The target was a thioesterase domain-containing protein from a Deltaproteobacteria bacterium. Its binding site lay across the helices near the N terminus and their adjoining loops, with the C-terminal tail along one edge.

Target sequence: MSTPMSELVAQLVKLNPEARASAINAFSGGLDAHLGLRFTWCDQDKVIATLTAQQEHTQVYGLVHGGVYCSMVEAVGSCGSAMRHLPSGRLPVGVKNQTEFRRGVRAGTILTATGIPSETTEDGSTWQVEITDPSGRLCASGRLTTRALPPGTPVGGKALRLPTSGS

The starting design was a 70-residue minibinder with two main helices: VTPEERNYTPEDIEAAQKMRAIARRMLVDAEQRLARGEDPEFAAYERDMAGRAVRLLSLLLRIIVAHANR

Folding the sequences together gives this model.
């Protein structure tokens, strides 16, 4: 029953929230790593991540692509869901991402996504995420709903990979 | 919450050390799969991820130990 993921979770929960974010970043891969997303705080009640907008994040007008906002909502909400469900051995997966785009920003802008839980049950959780610029202006807001899958199934015969939203 | 206000504990050090040990095992396992040609794209992804994790957790441990010694 012990997998690398379960062993990692057992240690991760012992860290203070800032150290936990650093540890989660150490296992970063896939889309989150490609985007340059970094967690700065992770616990059961709050998740914070940053992303410095770069030229590759922009669309043809030079504004940050809406898909980047969606990806930040997904990452923050998935991390929060993992904080809530992985200790009990359940595997959270995202099932709905609803993101509203409020303000365009250009390359060079540091975006901060802050997530808080709005509902948690045994079967999943919903996280509310707000994305702000350095002035505190709301650039996007979103909601990620996850389903927490039953424990015990190895994914492809391998440990579940951190730091993806599926954990 | 700011980085300047954090206090690292012996439990933080122990947890980070164990996480690095897990990352090292993942790295060795991925390297072995690559050597055998087993699932090479995924094994390469895991090797790269685990290698980064070892390096970054080593950095985290240096930061944590430095704070604990103050």
């Amino acid at each position: 029953m012990s997998t690398p993921m379960s062993e990692l979770v057992a240690q991760l929960v012992k860290l203070n929230p800032e150290a936990r974010a650093s540890a989660i970043n150490a296992f970063s891969g896939g889309l989150d790593a490609h985007l340059g997303l970094r967690f700065t705080w992770c616990d059961q009640d709050k998740v914070i991540a940053t992303l410095t907008a770069q030229q590759e994040h922009t669309q043809v007008y030079g504004l940050v692509h809406g898909g980047v906002y969606c990806s930040m909502v997904e990452a923050v909400g998935s991390c929060g869901s993992a904080m809530r469900h992985l200790p009990s051995g359940r595997l959270p997966v995202g099932v709905k991402n609803q993101t509203e785009f409020r303000r365009g920003v250009r390359a060079g802008t540091i975006l901060t996504a802050t997530g808080i839980p709005s509902e948690t049950t045994e079967d999943g959780s919903t996280w509310q995420v707000e994305i702000t610029d350095p002035s505190g202006r709301l650039c996007a807001s979103g909601r990620l709903t996850t389903r927490a899958l039953p424990p015990g199934t190895p994914v492809g015969g391998k440990a579940l990979r951190l730091p993806t939203s599926g954990s | 919450v700011t980085p300047e206000e954090r206090n690292y504990t012996p439990e933080d050090i122990e947890a980070a050390q164990k996480m690095r040990a897990i990352a090292r095992r993942m790295l060795v396992d991925a390297e072995q799969r690559l050597a055998r040609g087993e699932d090479p794209e995924f094994a390469a992804y895991e090797r790269d991820m685990a290698g980064r994790a070892v390096r970054l957790l080593s950095l985290l441990l240096r930061i944590i130990v430095a704070h604990a010694n103050r």

All structures here were modeled, and every effect on binding is a prediction drawn from them, not a measurement.

At the start, the binder's first helix set Met19 among target Leu8, Gln11, Leu12, Ala23 and Phe27, and Ile22 against target Pro4, Glu7 and Leu8. Binder Asp12 hydrogen bonded to target Asn16, and binder Arg25 formed a salt bridge with target Glu7. From the binder's second helix, Met49, Ala53, Leu56, Leu57 and Leu60 covered the target's Ser22, Ala23, Ala26 and Phe27.

The first trial, aspartate 12 to glutamate, improved predicted affinity for the target. Either acid in this first-helix position lay against target Leu15 and hydrogen bonded to the backbone and side chain of target Asn16. Nearby, binder Glu11 and Ala15 gained contact with target Lys14, while Ala15 left target Leu15. The extra methylene may have let the helix settle differently, although the contacts offered no firm explanation. This design became the current lead.

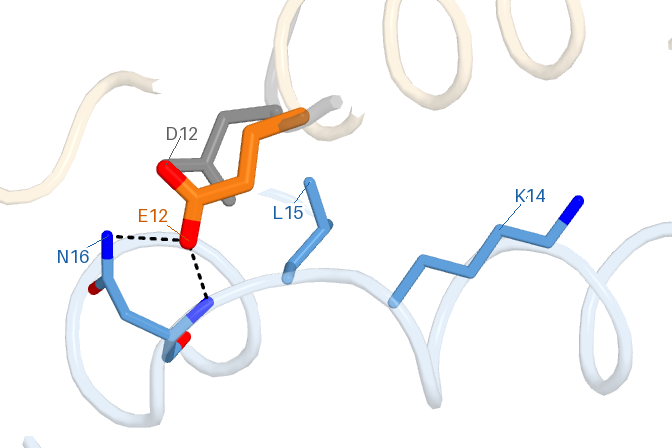
Aspartate 12 (gray, the old side chain) to glutamate (orange, the new one), with target Lys14, Leu15 and Asn16 in blue. These views use one predicted model apiece and draw its polar contacts as dashes; the description keeps to bonds found in a majority of the models.

A mutant combining glutamate 12 to serine, lysine 18 to serine and glutamate 46 to aspartate was predicted to be affinity-neutral. Binder Ser12 lost the hydrogen bonds to target Asn16. Binder Ser18 still met target Gln11 but no longer put a positive charge near target Lys14, and position 46 only grazed the target's tail, before and after. Relief of that repulsion, or a new hydrogen bond from binder Tyr45 to the backbone of target Gly30, may have offset the loss. The current lead stayed.

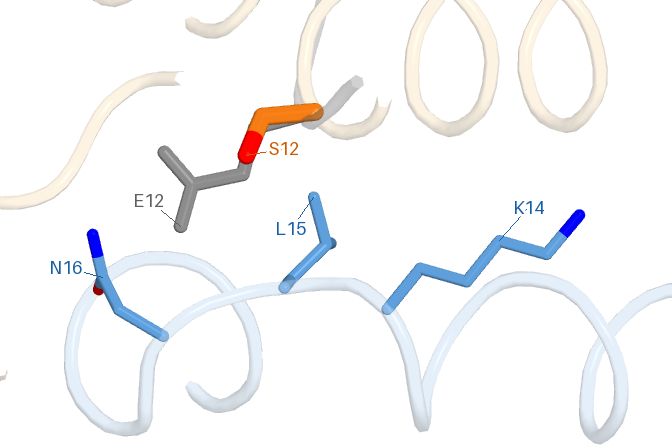
Glutamate 12 to serine, beside target Lys14, Leu15 and Asn16.

For glutamate 12 to arginine with methionine 26 to tryptophan, predicted binding was far lower. Binder Arg12 gave up target Leu15 and Asn16 for Ala19. Farther along the first helix, Trp26 kept the methionine's contact with target Pro4 but not with Thr164, and binder Ala15 came away from target Gln11 and Lys14. Either larger side chain could have unseated the helix, and neither was kept.

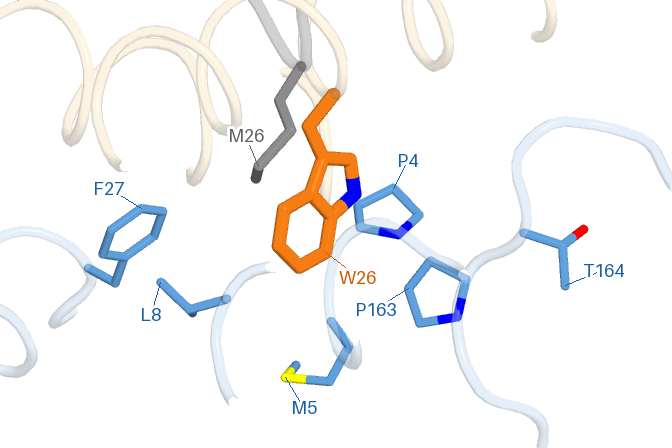
Methionine 26 to tryptophan, with target Pro4, Met5, Leu8, Phe27, Pro163 and Thr164.

The next trial changed methionine 49 to isoleucine, and the computed outcome for binding was essentially no change. This second-helix residue still rested on target Phe27 and now also reached Gly29, while binder Phe42 picked up target Arg161. Either hydrophobic side chain seemed adequate to cover the aromatic ring. The current lead retained methionine.

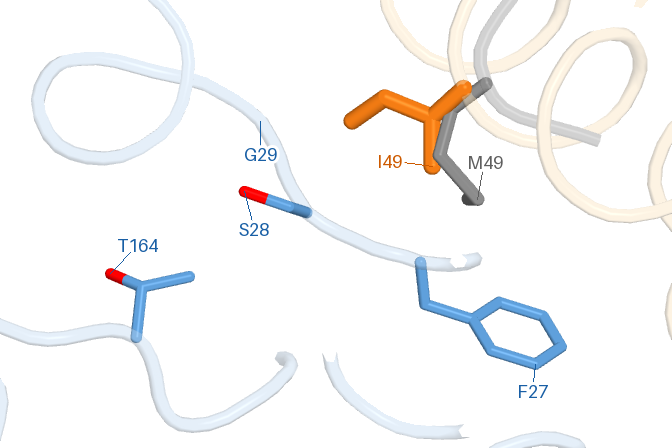
Methionine 49 to isoleucine, near target Phe27, Ser28, Gly29 and Thr164.

Changing glutamate 12 to tryptophan weakened predicted affinity. The indole lay against target Leu15 and Ala19 but made neither of the glutamate's hydrogen bonds to target Asn16. Binder Arg6 gained a backbone hydrogen bond to that asparagine, yet binder Glu11 and Ala15 lost their hold on target Lys14. Since this resembled the arginine variant, a bulky residue probably fitted poorly beside this target loop. Glutamate stayed.

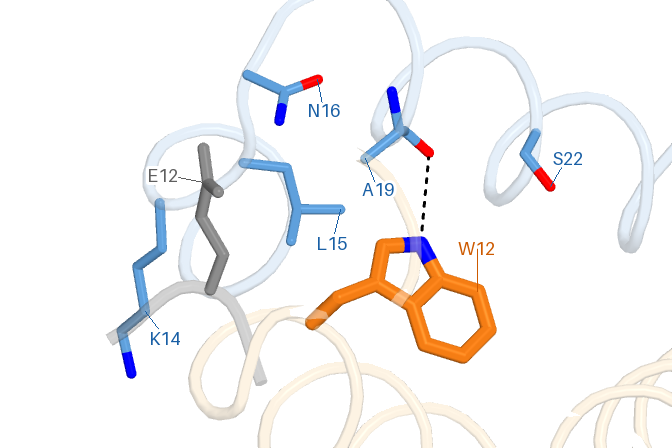
Glutamate 12 to tryptophan, with target Lys14, Leu15, Asn16, Ala19 and Ser22.

The mutant with tyrosine 8 to tryptophan, methionine 19 to lysine and leucine 56 to isoleucine was predicted to be strongly affinity-reducing. It could not be placed reliably on the target, so there were no new contacts to read. In the current lead, Tyr8 only brushed the target, Leu56 touched target Ala26, and Met19 sat among target Leu8, Gln11, Leu12 and Ala23. Putting a charge into that largely nonpolar patch was a plausible cause, though the trial did not isolate it. All three substitutions were dropped.

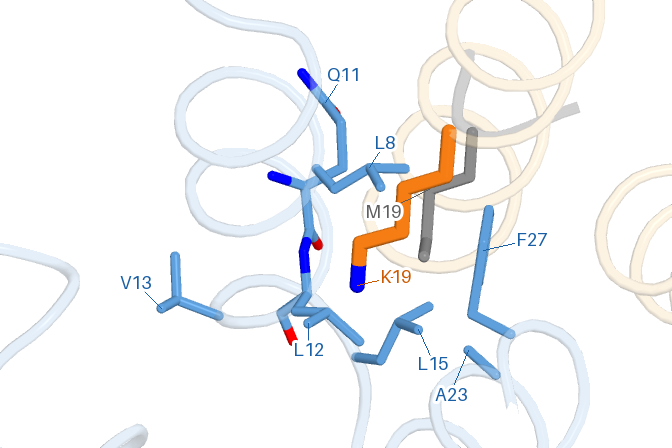
Methionine 19 to lysine, with the variant laid onto the earlier design's pose beside target Leu8, Gln11, Leu12, Ala23 and Phe27.

For alanine 16 to leucine, glutamate 46 to tyrosine and isoleucine 64 to leucine together, predicted binding was higher. On the binder's first helix, Leu16 reached target Leu15, where alanine had made no lasting contact. On the second, Tyr46 replaced a glancing approach to the tail with packing against target Pro163 and Thr164 and a hydrogen bond to the proline's backbone. Binder Tyr45 also gained a hydrogen bond to the backbone of target Gly30, while position 64 stayed off the interface. Added packing at either 16 or 46 could have helped, and all three substitutions entered the current lead.

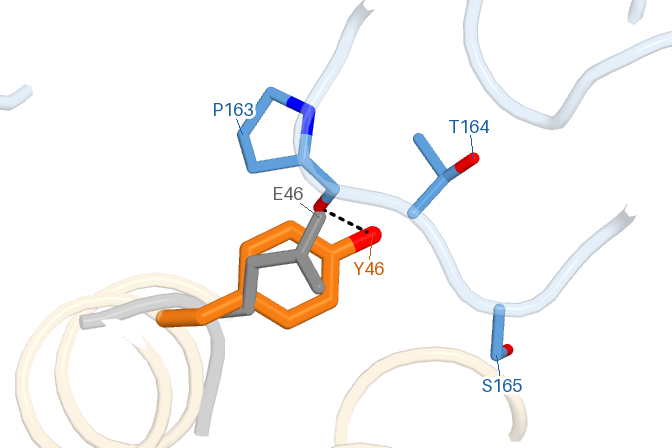
Glutamate 46 to tyrosine, beside target Pro163, Thr164 and Ser165.

Three changes followed: glutamate 12 to aspartate, arginine 24 to aspartate and tyrosine 45 to aspartate. The predicted outcome was no real change in binding. Binder Asp12 held target Leu15 and Asn16, position 24 remained out of contact, and Asp45 lost the tyrosine's interactions with target Gly29 and Gly30. New hydrogen bonds from binder Asn7 and Tyr8 to target Asn16 and Ser22 may have compensated. Glutamate's earlier advantage was not apparent in this combination, and the current lead stood.

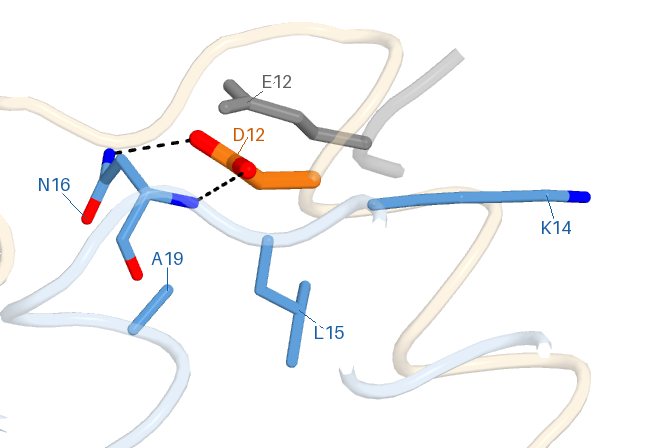
Glutamate 12 to aspartate, with target Lys14, Leu15, Asn16 and Ala19.

Combining methionine 19 to arginine, arginine 25 to lysine and aspartate 29 to glutamate greatly weakened predicted affinity. Again no trustworthy bound arrangement emerged. In the current lead, Met19 occupied the nonpolar patch, Arg25 paired with target Glu7, and Asp29 touched target Ser165. The substitutions at 25 and 29 preserved charge, so suspicion fell on position 19, where a positive residue had now twice accompanied a large loss, though never alone. The variant was set aside.

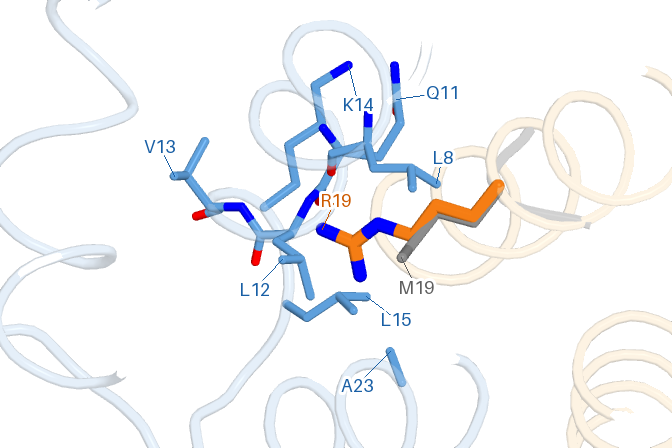
Methionine 19 to arginine, with the variant superposed on the earlier design's pose near target Leu8, Gln11, Leu12, Leu15 and Ala23.

The double mutant leucine 27 to lysine and leucine 61 to lysine was predicted to be strongly affinity-enhancing. Neither position, one on each binder helix, made a persistent target contact before or after. The binder shifted, however, bringing its Pro3 onto target Ser22 and its Arg6 onto target Glu18 and Ala19. Meanwhile binder Tyr8, Met19 and Ala23 lost contact with target Ala19, Ala23 and Phe27, respectively. Replacing nonpolar side chains outside the interface may have favored a different seating, but the contacts did not explain so large a gain. Both lysines joined the current lead.

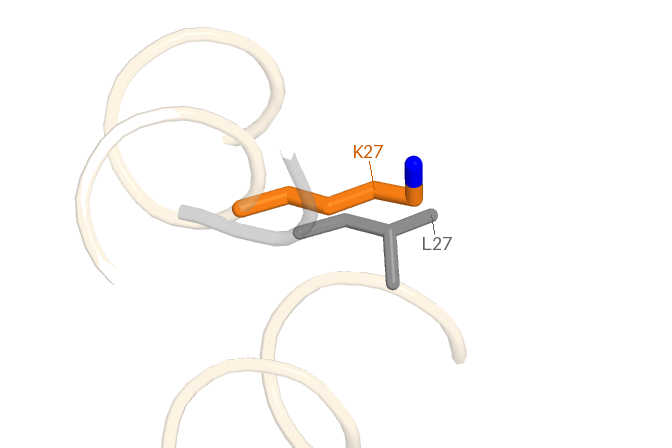
Leucine 27 to lysine, with no target residue near enough to be drawn.

For glutamate 12 to serine, arginine 52 to glutamine and arginine 55 to lysine, modeled binding was much lower. On the binder's second helix, Arg52 had lain along target Phe27, Ser28 and Gly29 and hydrogen bonded to the Phe27 backbone, while binder Arg55 bonded to the backbone of target Ala26 and Ser28. In the shifted complex, binder Gln52 took over the latter bonds without the packing, Lys55 disengaged, and Ser12 lost target Asn16. Guanidinium groups are well suited to exposed backbone carbonyls, and serine 12 had been tolerated in another combination, so losing the arginines was the likelier cause. Nothing was carried forward.

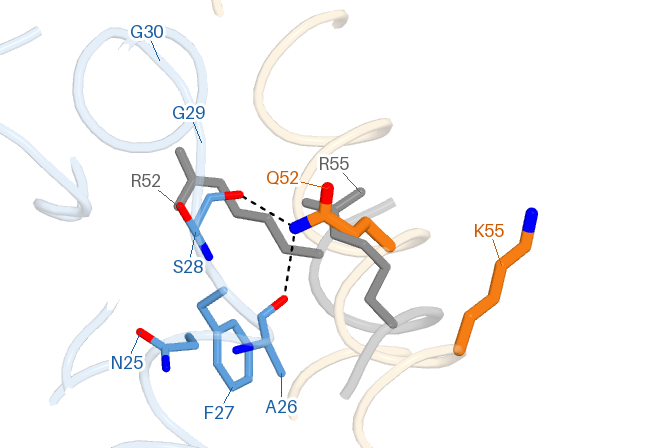
Arginine 52 to glutamine and arginine 55 to lysine, along target Asn25 through Gly30.

A single change came next, tyrosine 8 to arginine, and the predicted outcome was a decline in binding. Both side chains, in the binder's N-terminal loop, only skimmed the target around Ala19. Binder Arg6 traded its packing on target Glu18 and Ala19 for a salt bridge with Glu18, and binder Leu59 gained target Ala23. The cost may have come indirectly through the loop's seating, since an exposed salt bridge need not repay lost packing. Tyrosine was retained.

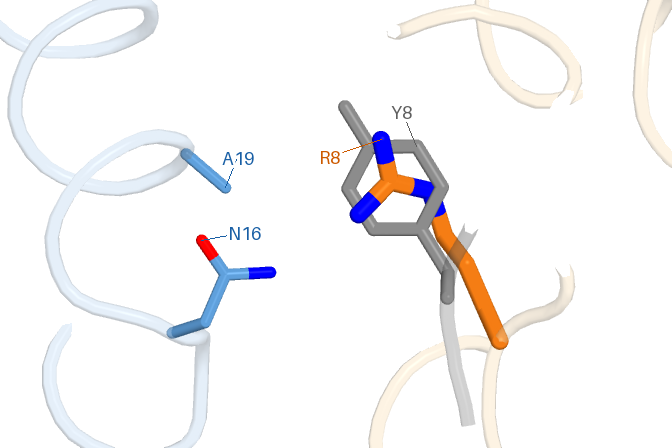
Tyrosine 8 to arginine, near target Asn16 and Ala19.

Leucine 16 to methionine with alanine 53 to leucine left predicted affinity about as it was. Binder Met16 covered target Leu15 as leucine had, and binder Leu53 made fuller contact with target Phe27 than alanine did. Binder Met26, however, moved from that ring to target Met5, so the packing may simply have been redistributed. The current lead was unchanged.

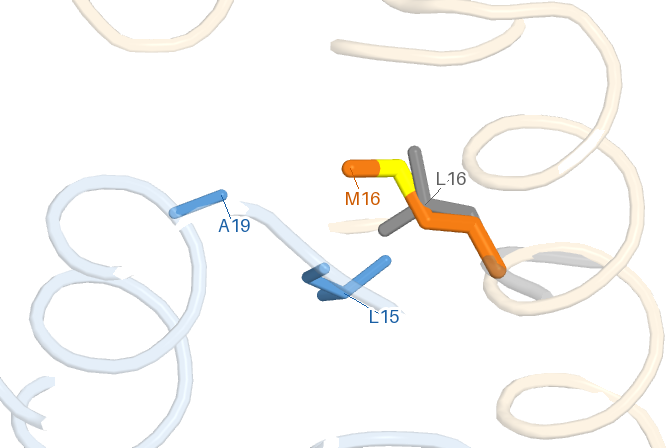
Leucine 16 to methionine, with target Leu15 and Ala19.

The tyrosine 45 to methionine mutant was computed to be affinity-neutral. The tyrosine, on the binder's second helix, had leaned on target Pro163, whereas methionine found no stable partner. That contact with the tail apparently contributed little, in keeping with the earlier tolerance of aspartate here. The substitution was not adopted.

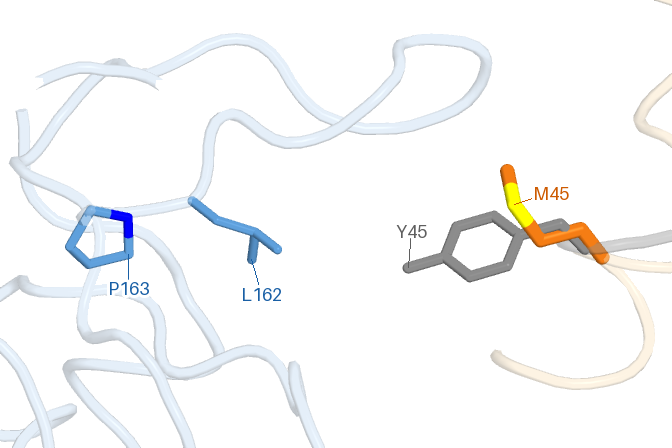
Tyrosine 45 to methionine, beside target Leu162 and Pro163.

For leucine 56 to alanine, predicted binding was far lower. In the current lead this second-helix leucine spanned target Leu8, Ala23 and Phe27, but alanine reached only target Ala26. Binder Met19 moved from target Leu15 toward the vacated Ala23 and Phe27, and binder Pro3 lost target Ser22. As the only substitution, this was good evidence that the hydrophobic center needed more than a methyl group here. Leucine stayed.

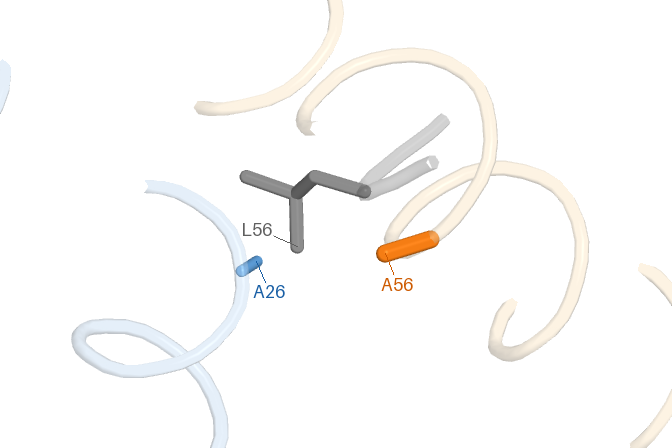
Leucine 56 to alanine near target Ala26, with the old binder laid onto the new pose.

Another trial changed alanine 15 to leucine, arginine 25 to proline and aspartate 29 to asparagine, and the predicted outcome was a decline in binding. The binder's new leucine kept target Lys14 but exchanged target Gln11 for Leu15, and binder Asn29 settled against target Ser165. Binder Pro25 lost the salt bridge to target Glu7. Proline also lacks the amide hydrogen that a helix needs, making it the likeliest cause, though it was not tested alone. The current lead held.

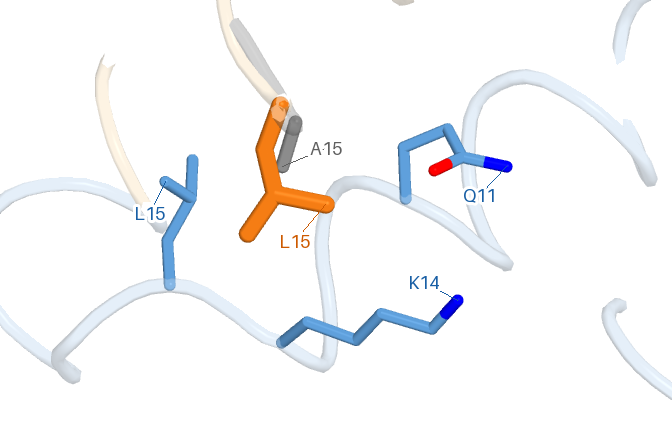
Alanine 15 to leucine, with target Gln11, Lys14 and Leu15.

The best design overall came from the tenth trial and was predicted to bind far better than the start. It carried aspartate 12 to glutamate, alanine 16 to leucine, leucine 27 to lysine, glutamate 46 to tyrosine, leucine 61 to lysine and isoleucine 64 to leucine, and its interface was modeled with confidence.

Final sequence: VTPEERNYTPEEIEALQKMRAIARRMKVDAEQRLARGEDPEFAAYYRDMAGRAVRLLSLLKRILVAHANR

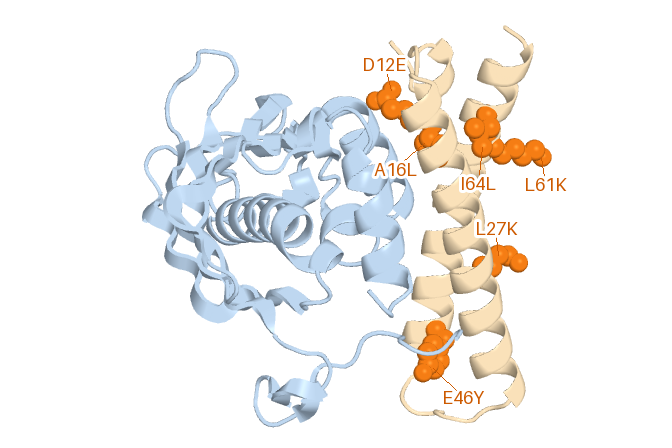
The whole final complex, with the target in pale blue, the binder in pale orange and the side chains that differ from the start as orange spheres.

Against this target, the predictions favored a hydrophobic center in which binder Met19 and Leu56, flanked by Ile22, Met26 and Met49, covered the surface around target Leu8, Leu12, Ala23 and Phe27. The clearest need was for a substantial nonpolar side chain at binder position 56. Methionine or isoleucine served at 49, and leucine or methionine at 16. Around that center, the favored design had Glu12 hydrogen bonding to target Asn16, Arg25 paired with target Glu7, and Arg52 and Arg55 holding the target backbone from Ala26 to Ser28, although these arginines were only ever changed alongside other residues. The predictions also favored keeping binder Tyr8 and placing lysines, as a pair, at the noncontacting positions 27 and 61, while position 45 mattered little. They argued against a bulky residue at 12 or a small one at 56 and, on the less direct evidence of combined substitutions, against a positive charge at 19 or a proline at 25.